The binder, an antibody Fv, covered a patch of helices and loops on a DUF2795 domain-containing protein from Pararobbsia. The sequence used may represent only one domain of that protein. All structures and binding outcomes were computed by a structure prediction model, and none was measured in an assay.

Target sequence: MSDHRDKRASRPAHSSASRGTRLPNPIEVQKALGGLAYPASKRALVECARARGAKHEIVSTLDQLPDGDYVGPAAISRAMGKLWH

Starting design: VH: DVQLQESGPSLVKPSQTLSLTCSVTGDTSKVKALSWIRKFPGNRLEYMGFVFNPENIAYNPSLKSRISITRDTSKNQYYLDLNSVTTEDTATYYCANLNLEYWGQGTLVTVSA VL: DIVLTQSPATLSVTPGNSVSLSCRASQSVIFFLHWYQQKSHESPRLLIKYASTLASGIPSRFSGSGSGTDFTLSINSVETEDFGMYFCQQSLSDNYTFGGGTKLEIK

A model of the two together, with the target as the first chain:
């Protein structure tokens, strides 16, 4: 039952980025969506990034975007910018 | 295969509205959003804007006061209206999909008194 | 607006030789740079998308390279059907812009 609770192996505390204070690098986001055909749904953004092995932070940020279709990289960048508000 | 075809008048007088239609036939699923582009004498290309749906339309800032791009999804037709034309609007007008992969043949519009 | 500057304006080449065409952007477009060919009396034809991806049906003698602000279209062993205008275009912004073009002409 509690054999894993006092494990000396440290589990990293998540002391770095909270989502609201740290957006992924916009260039890295666009690289994760390389070759995507537009217009693309939010689901297609997330699936494309996952298939390309993008970092969890990038995939999580895309998954938080509003549902709907995105007509190009500028639309994605605008939507990511609004996540601060 | 998808086909795009521009249609409309070839001659328009200054101060009038230039109105063109782009008809999309064949595999219409390849054209979910539609762009208008024009080529001036001297081989300069200018992107005019696109329409996808009412919330996703963008116009070239230099044209924003004069341009309207609209669609009729039931007819697979897209429209360009350019108001208050001058001779400087003389160009070959093209429609294309959003990614500019599929183009119409182009239609020359001359603006002349 | 993102300005694309193409050079040279005109490039004369003997068929069989290879050429490179330059496109420089006034600010980074990352890899959202595309190349088109336009022959007389034809519509533009997409050659290269996203800096380096060959479009469907385009011969492998065409290739693209570069990122950020400096991009190159290369034609290995130019054929007679390759003569015409070449344009670069950026899609990073919703207001796409084109370069002024390079005319590829015989000899």
């Amino acid at each position: 039952m509690s054999d894993h609770r006092d494990k000396r192996a440290s589990r990293p505390a998540h002391s770095s980025a909270s989502r609201g204070t740290r957006l992924p690098n916009p260039i890295e986001v666009q690289k994760a969506l390389g070759g995507l055909a537009y217009p693309a749904s939010k689901r297609a953004l997330v699936e494309c990034a996952r298939a390309r092995g993008a970092k969890h932070e990038i995939v999580s940020t895309l998954d938080q975007l509003p549902d709907g279709d995105y007509v190009g990289p500028a639309a994605i960048s605008r939507a990511m910018g609004k996540l601060w508000h | 295969d998808v086909q795009l075809q521009e249609s409309g008048p070839s001659l328009v007088k200054p101060s009038q509205t230039l109105s063109l239609t782009c008809s999309v036939t064949g595999d219409t699923s390849k054209v979910k959003a539609l762009s208008w582009i024009r080529k001036f004498p001297g081989n300069r290309l200018e992107y005019m804007g696109f329409v996808f749906n009412p919330e996703n339309i963008a116009y070239n800032p230099s044209l924003k006061s004069r341009i309207s791009i609209t669609r009729d999804t039931s007819k697979n037709q897209y429209y360009l209206d350019l108001n208050s034309v001058t001779t400087e609007d003389t160009a070959t007008y093209y429609c294309a999909n959003l990614n500019l992969e599929y183009w119409g043949q182009g239609t020359l519009v001359t603006v002349s008194a | 607006d993102i300005v694309l500057t193409q050079s040279p304006a005109t490039l004369s080449v003997t068929p069989g030789n290879s050429v490179s065409l330059s496109c420089r952007a006034s600010q980074s477009v990352i890899f959202f740079l595309h190349w088109y060919q336009q022959k007389s009396h034809e519509s533009p034809r997409l050659l290269i998308k996203y800096a380096s991806t060959l479009a469907s049906g385009i011969p492998s003698r065409f290739s693209g390279s570069g990122s950020g602000t400096d991009f190159t279209l290369s034609i290995n062993s130019v054929e007679t059907e390759d003569f015409g205008m070449y344009f670069c275009q950026q899609s990073l912004s919703d207001n796409y812009t084109f370069g002024g073009g390079t005319k590829l002409e015989i000899k």

Numbering is sequential along each chain. Binder residues carry the prefix VH or VL, and unprefixed residues belong to the target. Each mutant was made from, and compared with, the best design up to that point, called the template.

VH N99Y replaced a CDR-H3 asparagine that hydrogen-bonded to the backbone of Tyr38. The mutant's predicted binding fell far short of the template's. No reliable pose was obtained, so its contacts could not be assigned. A bulky ring may have been hard to accommodate so close to the target's main chain.

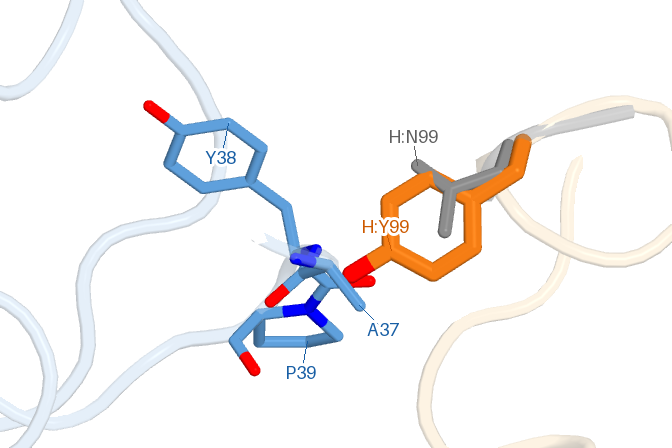
VH N99Y laid onto the template's pose near Ala37, Tyr38 and Pro39, with the old side chain in gray, the new one in orange and target residues in blue. Here and below, any dashes link polar atoms that lie close in one sampled model; the text goes by what most predictions agree on, which may be fewer bonds.

VL F32Y added a hydroxyl to a CDR-L1 ring that lay against Gln30 and Pro73. Against the target, this form was predicted to perform better, and it became the template. The tyrosine preserved the packing and added a hydrogen bond to Gln30. It probably suited a site bordered by both a polar amide and a nonpolar proline.

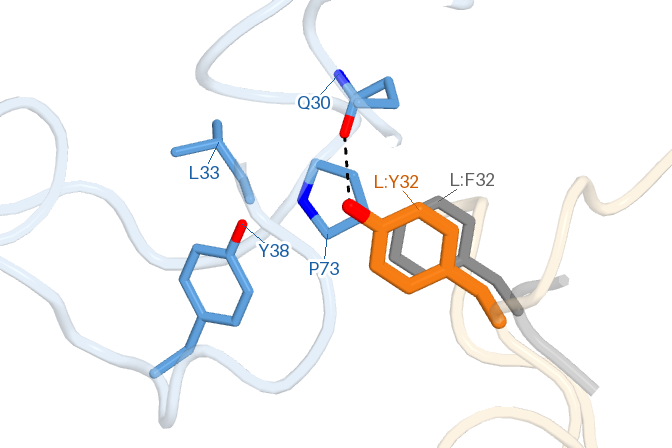
VL F32Y with Gln30, Leu33, Tyr38 and Pro73.

VL D94N neutralized the CDR-L3 aspartate that formed a salt bridge with Arg78. Computed binding came out weaker than for the template. The asparagine only grazed Val71, Ala74 and Arg78, although VH Ala33 picked up contact with Pro39. Because the two side chains are nearly the same size, the missing charge was the likely cause.

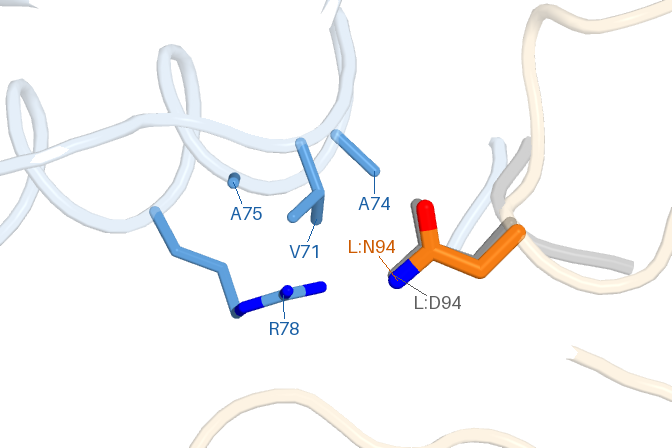
VL D94N with Val71, Ala74, Ala75 and Arg78.

VL L92S shortened a CDR-L3 leucine that rested on Pro73. According to the prediction, the binder held the target about as well as before, and the template was kept. The serine made only glancing contact with Pro73 and Ala74, suggesting that the leucine's packing had contributed little.

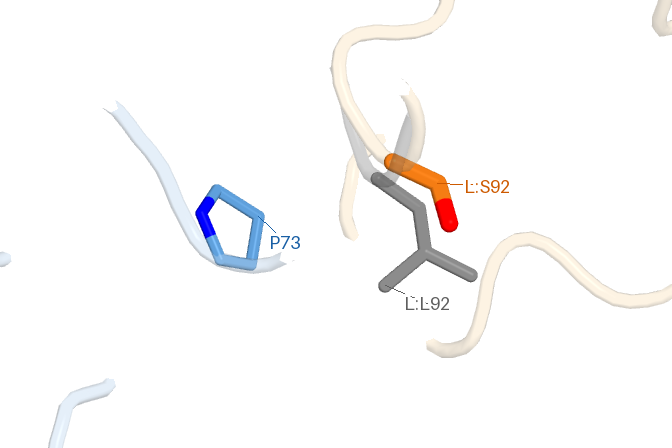
VL L92S with Pro73.

VL D94W put a large aromatic residue in place of the aspartate paired with Arg78. Predicted binding worsened greatly. The tryptophan found no stable contact with the target. Elsewhere, VH Ala33 met Pro39, VL Ile30 met Ile27, and VL Tyr32 hydrogen-bonded to the Gln30 backbone. These gains apparently could not offset the lost ion pair, and the ring's bulk may have added to the cost.

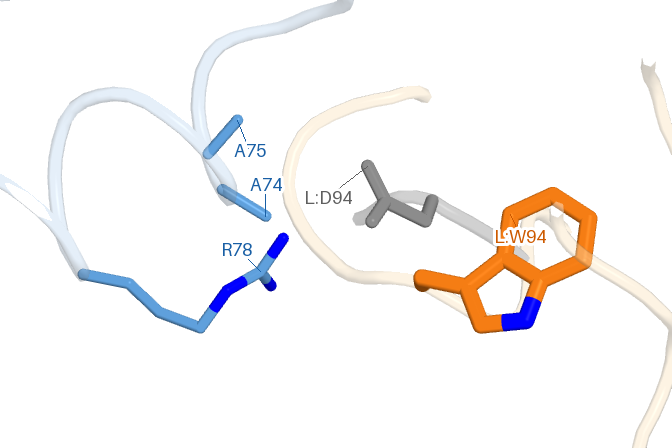
VL D94W with Ala74, Ala75 and Arg78.

VL S93D introduced a negative charge at a CDR-L3 position that only brushed Ala74. Modelled binding was essentially steady, and the substitution was not adopted. The aspartate brushed Ala74 in the same way and found no charged partner, consistent with a position at the rim of the interface.

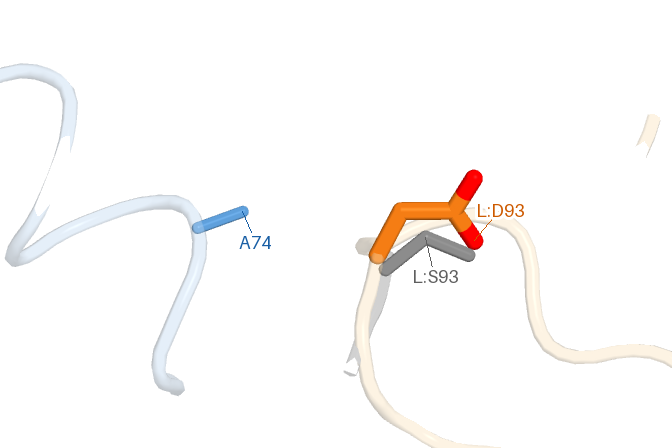
VL S93D with Ala74.

VL Y32K and VL Y50F were introduced together. VL Tyr32 had packed against Gln30 and Pro73 and hydrogen-bonded to Gln30, while VL Tyr50, in CDR-L2, had covered Gly35 and hydrogen-bonded to the Leu36 backbone. The double mutant was predicted to underperform the template by a wide margin. The lysine kept the bond to Gln30 but not the packing, and the phenylalanine kept only the Gly35 contact. VL Ile30 gained contact with Lys31, but VL Phe31 lost Gln30, VL Leu92 lost Pro73, and the VL Asp94 salt bridge broke. The VL side of the interface seemed to have loosened broadly, though neither substitution could be singled out.

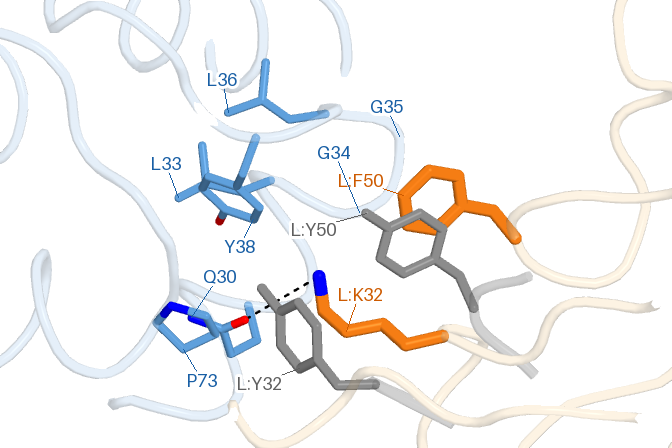
VL Y32K and VL Y50F with Gln30, Leu33, Gly34, Gly35, Leu36, Tyr38 and Pro73.

VL S93R placed a long, positive side chain where the serine had lightly touched Ala74. This form performed far worse than the template in the prediction. The arginine made no lasting contact with the target, and the contacts did not explain so large a drop. Repulsion from Arg78 or competition for the adjacent VL Asp94 was possible.

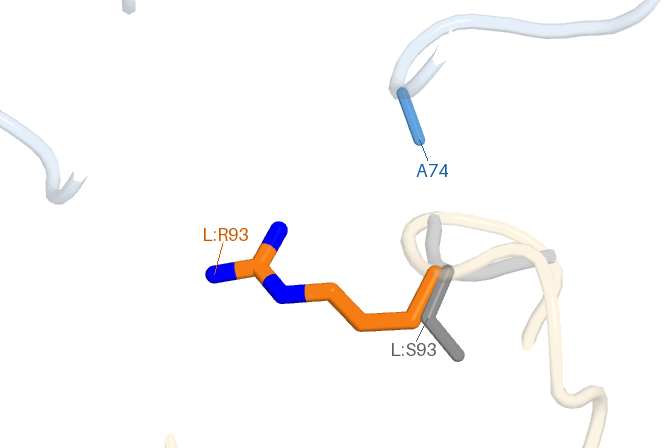
VL S93R with Ala74.

VL D94I exchanged the salt-bridging partner of Arg78 for a branched hydrophobic residue. Binding was predicted to be weaker than for the template. The isoleucine merely skimmed Val71. Polar, aromatic and aliphatic replacements had now all lost ground, which pointed to a need for the negative charge.

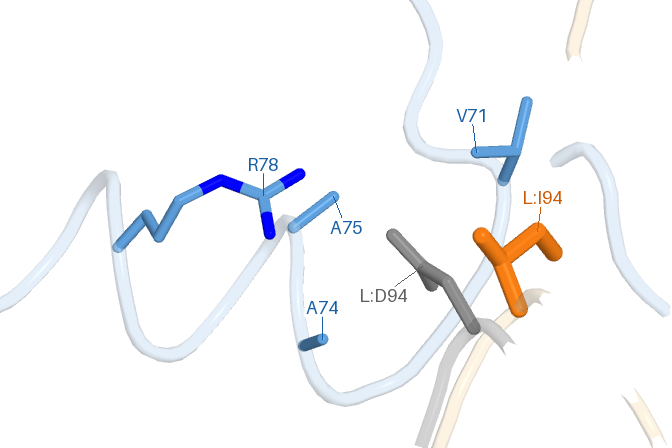
VL D94I with Val71, Ala74, Ala75 and Arg78.

VL L92M replaced the leucine on Pro73 with a more flexible, unbranched side chain. In the model, the binder was no better or worse at holding the target, and the leucine stayed. The methionine also packed against Pro73, presumably offering an equivalent nonpolar surface.

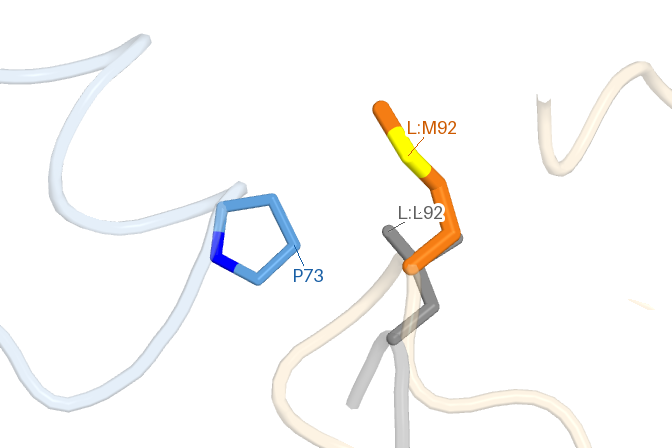
VL L92M with Pro73.

VH N99D was combined with VL Y50S. The asparagine had hydrogen-bonded to the Tyr38 backbone, and the tyrosine had contacted Gly35 and hydrogen-bonded to the Leu36 backbone. Predicted binding improved, and both substitutions entered the template. The aspartate retained the backbone bond and also packed against Tyr38, while VH Ala33 came against Pro39. The serine lay only loosely by Gly35, showing that the tyrosine's bond to Leu36 was dispensable in this combination. A carboxylate is a good acceptor for a backbone NH, and a smaller VL residue may have let the target loop settle closer, but the two effects were not separated.

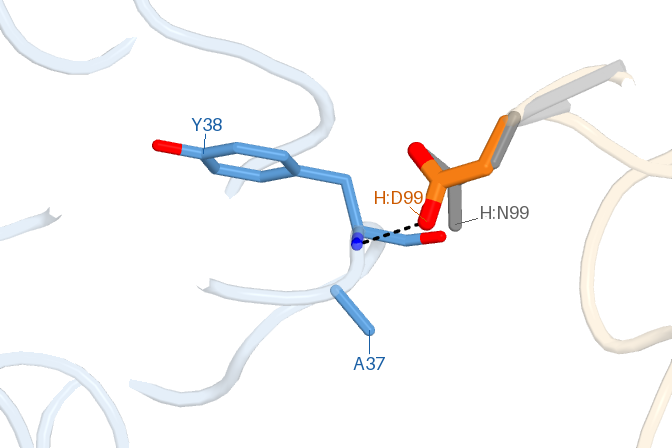
VH N99D with Ala37 and Tyr38.

VH N56R and VL I30V altered a CDR-H2 asparagine lying on Val71 and a CDR-L1 isoleucine lying on Gln30. For this pair, computed binding was lower. The arginine hydrogen-bonded to the Asp69 backbone instead of packing on Val71, and the shorter valine scarcely reached Gln30. The new bond may have been worth less than the packing given up, although the share of each substitution was unknown.

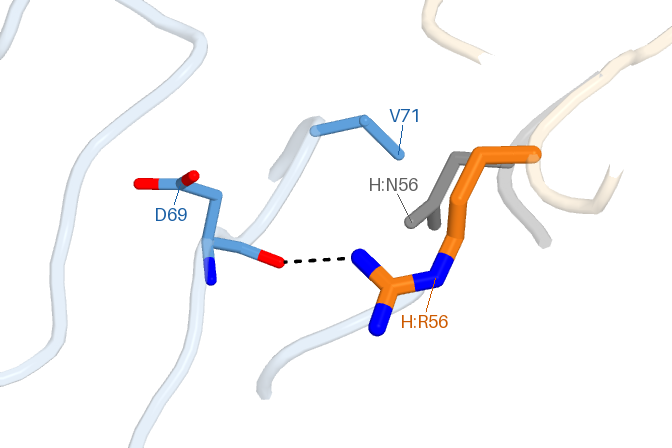
VH N56R with Asp69 and Val71.

VL L92I changed the branching of the side chain that contacted Pro73. The mutant's predicted binding paralleled that of the template, which was retained. The isoleucine sat on Pro73 as the leucine had. Together with the serine and methionine results, this indicated a permissive position.

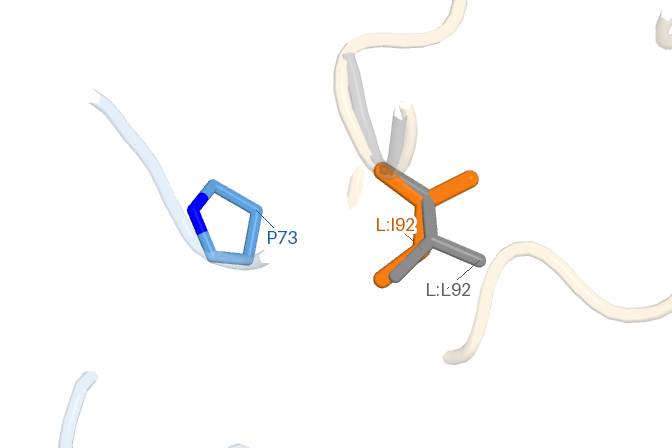
VL L92I with Pro73.

VL F31Q replaced a CDR-L1 ring that lay across Gln30, Lys31 and Gly34. This form was predicted to perform better against the target and was carried forward. The glutamine kept the Gly34 contact and hydrogen-bonded to the Gln30 backbone, while VH Ala33 eased away from Pro39. Backbone carbonyls near the end of a helix often lack partners, so an amide donor probably suited this spot better than a phenyl ring.

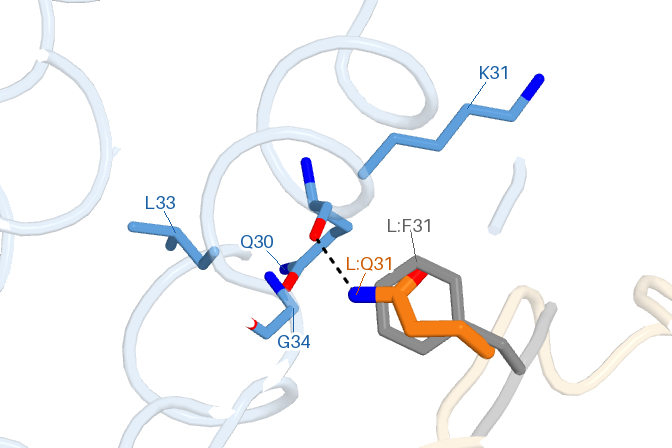
VL F31Q with Gln30, Lys31, Leu33 and Gly34.

VL Q31E and VL Y32L were tested as a pair. The glutamine had bonded to the Gln30 backbone and touched Gly34. The tyrosine packed against Gln30 and Pro73 and, in this template, hydrogen-bonded to both Gln30 and Tyr38. Modelled binding came out weaker. The glutamate contacted only Lys31 and the leucine only Pro73, from which VL Leu92 withdrew. VH Ala33 gained Pro39, VL Ile30 gained Ile27, and VL Lys49 bonded to the Leu36 backbone. Neither new side chain would normally donate a hydrogen bond, which plausibly explained their joint cost.

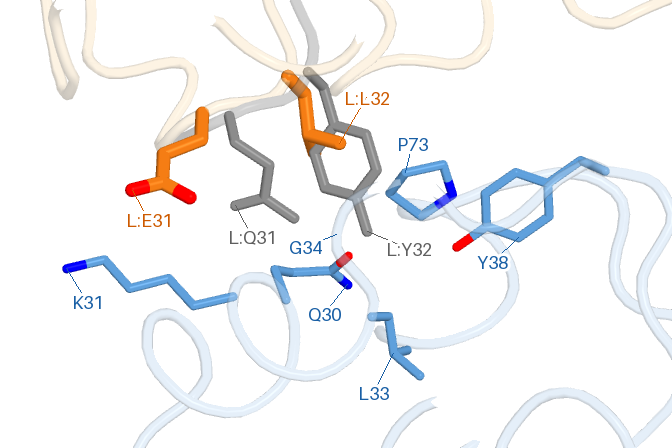
VL Q31E and VL Y32L with Gln30, Lys31, Leu33, Gly34, Tyr38 and Pro73.

VH D99W replaced the aspartate that packed against Ala37 and Tyr38 and bonded to the Tyr38 backbone. According to the prediction, it made the binder worse at holding the target. The tryptophan touched Ala37, Tyr38 and Pro73 but lacked the hydrogen bond, and VH Lys32 and VH Phe52 both lost Pro39. As with tyrosine earlier, a large ring seemed a poor substitute for a short polar group.

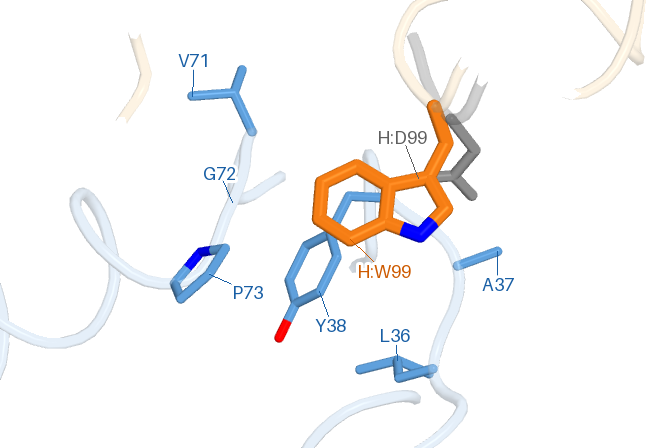
VH D99W with Leu36, Ala37, Tyr38, Val71, Gly72 and Pro73.

VH A33V enlarged a CDR-H1 alanine at the edge of Pro39, and the accompanying VL Q31K replaced the glutamine that contacted Gly34 and bonded to the Gln30 backbone. Predicted binding worsened sharply. The valine packed against Pro39, but the lysine held no persistent contact. VH Phe52 lost Pro39, VH Asp99 lost Ala37, and VL Ser50 lost a hydrogen bond it had by then formed with the Gly35 backbone. Crowding at Pro39, a positive charge near Lys31, or both could have been responsible.

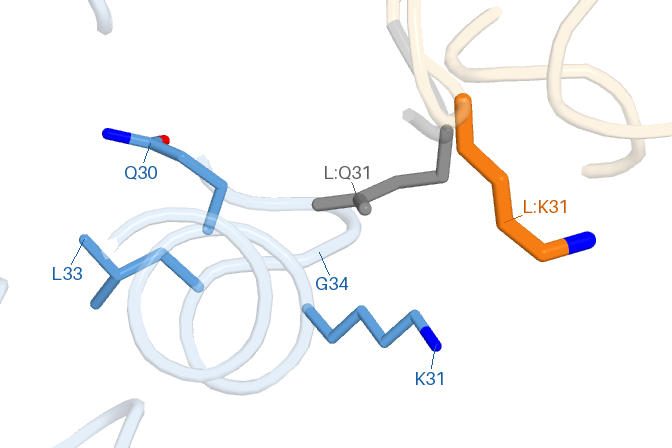
VL Q31K with Gln30, Lys31, Leu33 and Gly34.

VH L98F and VH D99K changed adjacent CDR-H3 residues. The leucine had nestled among Tyr38, Pro39 and Val71, and the aspartate had contacted Ala37 and Tyr38 and bonded to the Tyr38 backbone. Computed binding was far lower. The model gave no dependable pose, so any explanation was tentative. The phenylalanine may have overfilled the leucine's site, and lysine could not accept a backbone hydrogen bond as aspartate could.

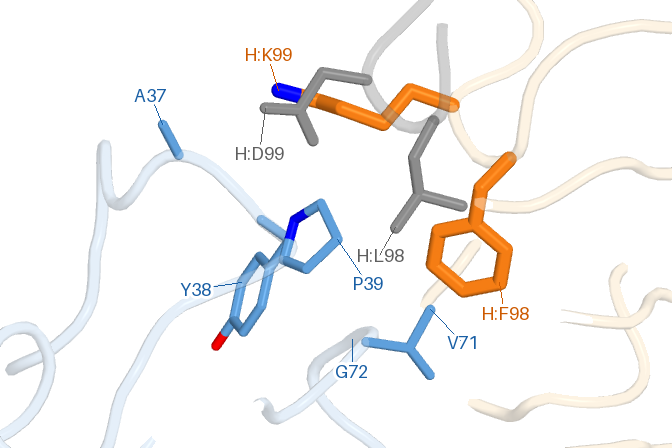
VH L98F and VH D99K with Ala37, Tyr38, Pro39, Val71 and Gly72.

The best design overall carried VH N99D, VL F31Q, VL F32Y and VL Y50S. It was predicted to bind far better than the starting design, and its interface was modelled with confidence.

Final design: VH: DVQLQESGPSLVKPSQTLSLTCSVTGDTSKVKALSWIRKFPGNRLEYMGFVFNPENIAYNPSLKSRISITRDTSKNQYYLDLNSVTTEDTATYYCANLDLEYWGQGTLVTVSA VL: DIVLTQSPATLSVTPGNSVSLSCRASQSVIQYLHWYQQKSHESPRLLIKSASTLASGIPSRFSGSGSGTDFTLSINSVETEDFGMYFCQQSLSDNYTFGGGTKLEIK

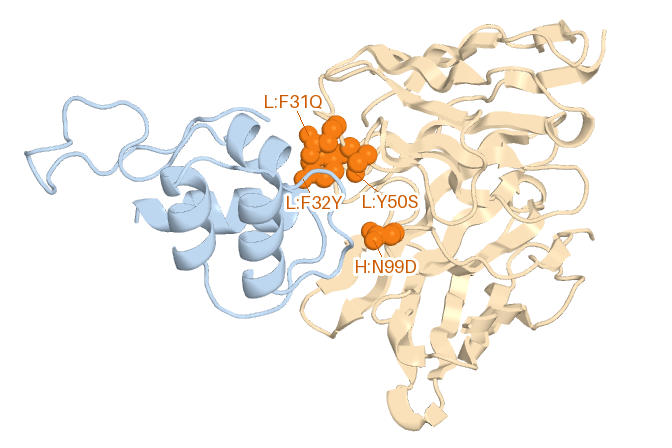
The final complex, with the target in pale blue, the binder in pale orange and the side chains that differ from the start as orange spheres.

Taken together, the predictions favored polar side chains matched to specific target groups. These were an aspartate at VL 94 for Arg78, a short hydrogen-bond acceptor at VH 99 for the Tyr38 backbone, a glutamine at VL 31 for the Gln30 backbone, and a tyrosine at VL 32 to pack against Gln30 and Pro73 while bonding to Gln30 and Tyr38. Serine at VL 50 was favored alongside VH Asp99. The largely nonpolar surface of Tyr38, Pro39 and Val71 was covered by VH Leu98, VH Phe50 and VH Phe52, flanked by VH Lys32 and VH Asn56, although none of these was varied alone. VL 92 tolerated both serine and aliphatic residues, and VL 93 tolerated aspartate. The predictions argued against removing the charge at VL 94, placing large aromatic rings at VH 99, and placing arginine at VL 93. Lysine at VL 31, VL 32 or VH 99 also appeared only in mutants with much weaker predicted binding, though always with a second substitution.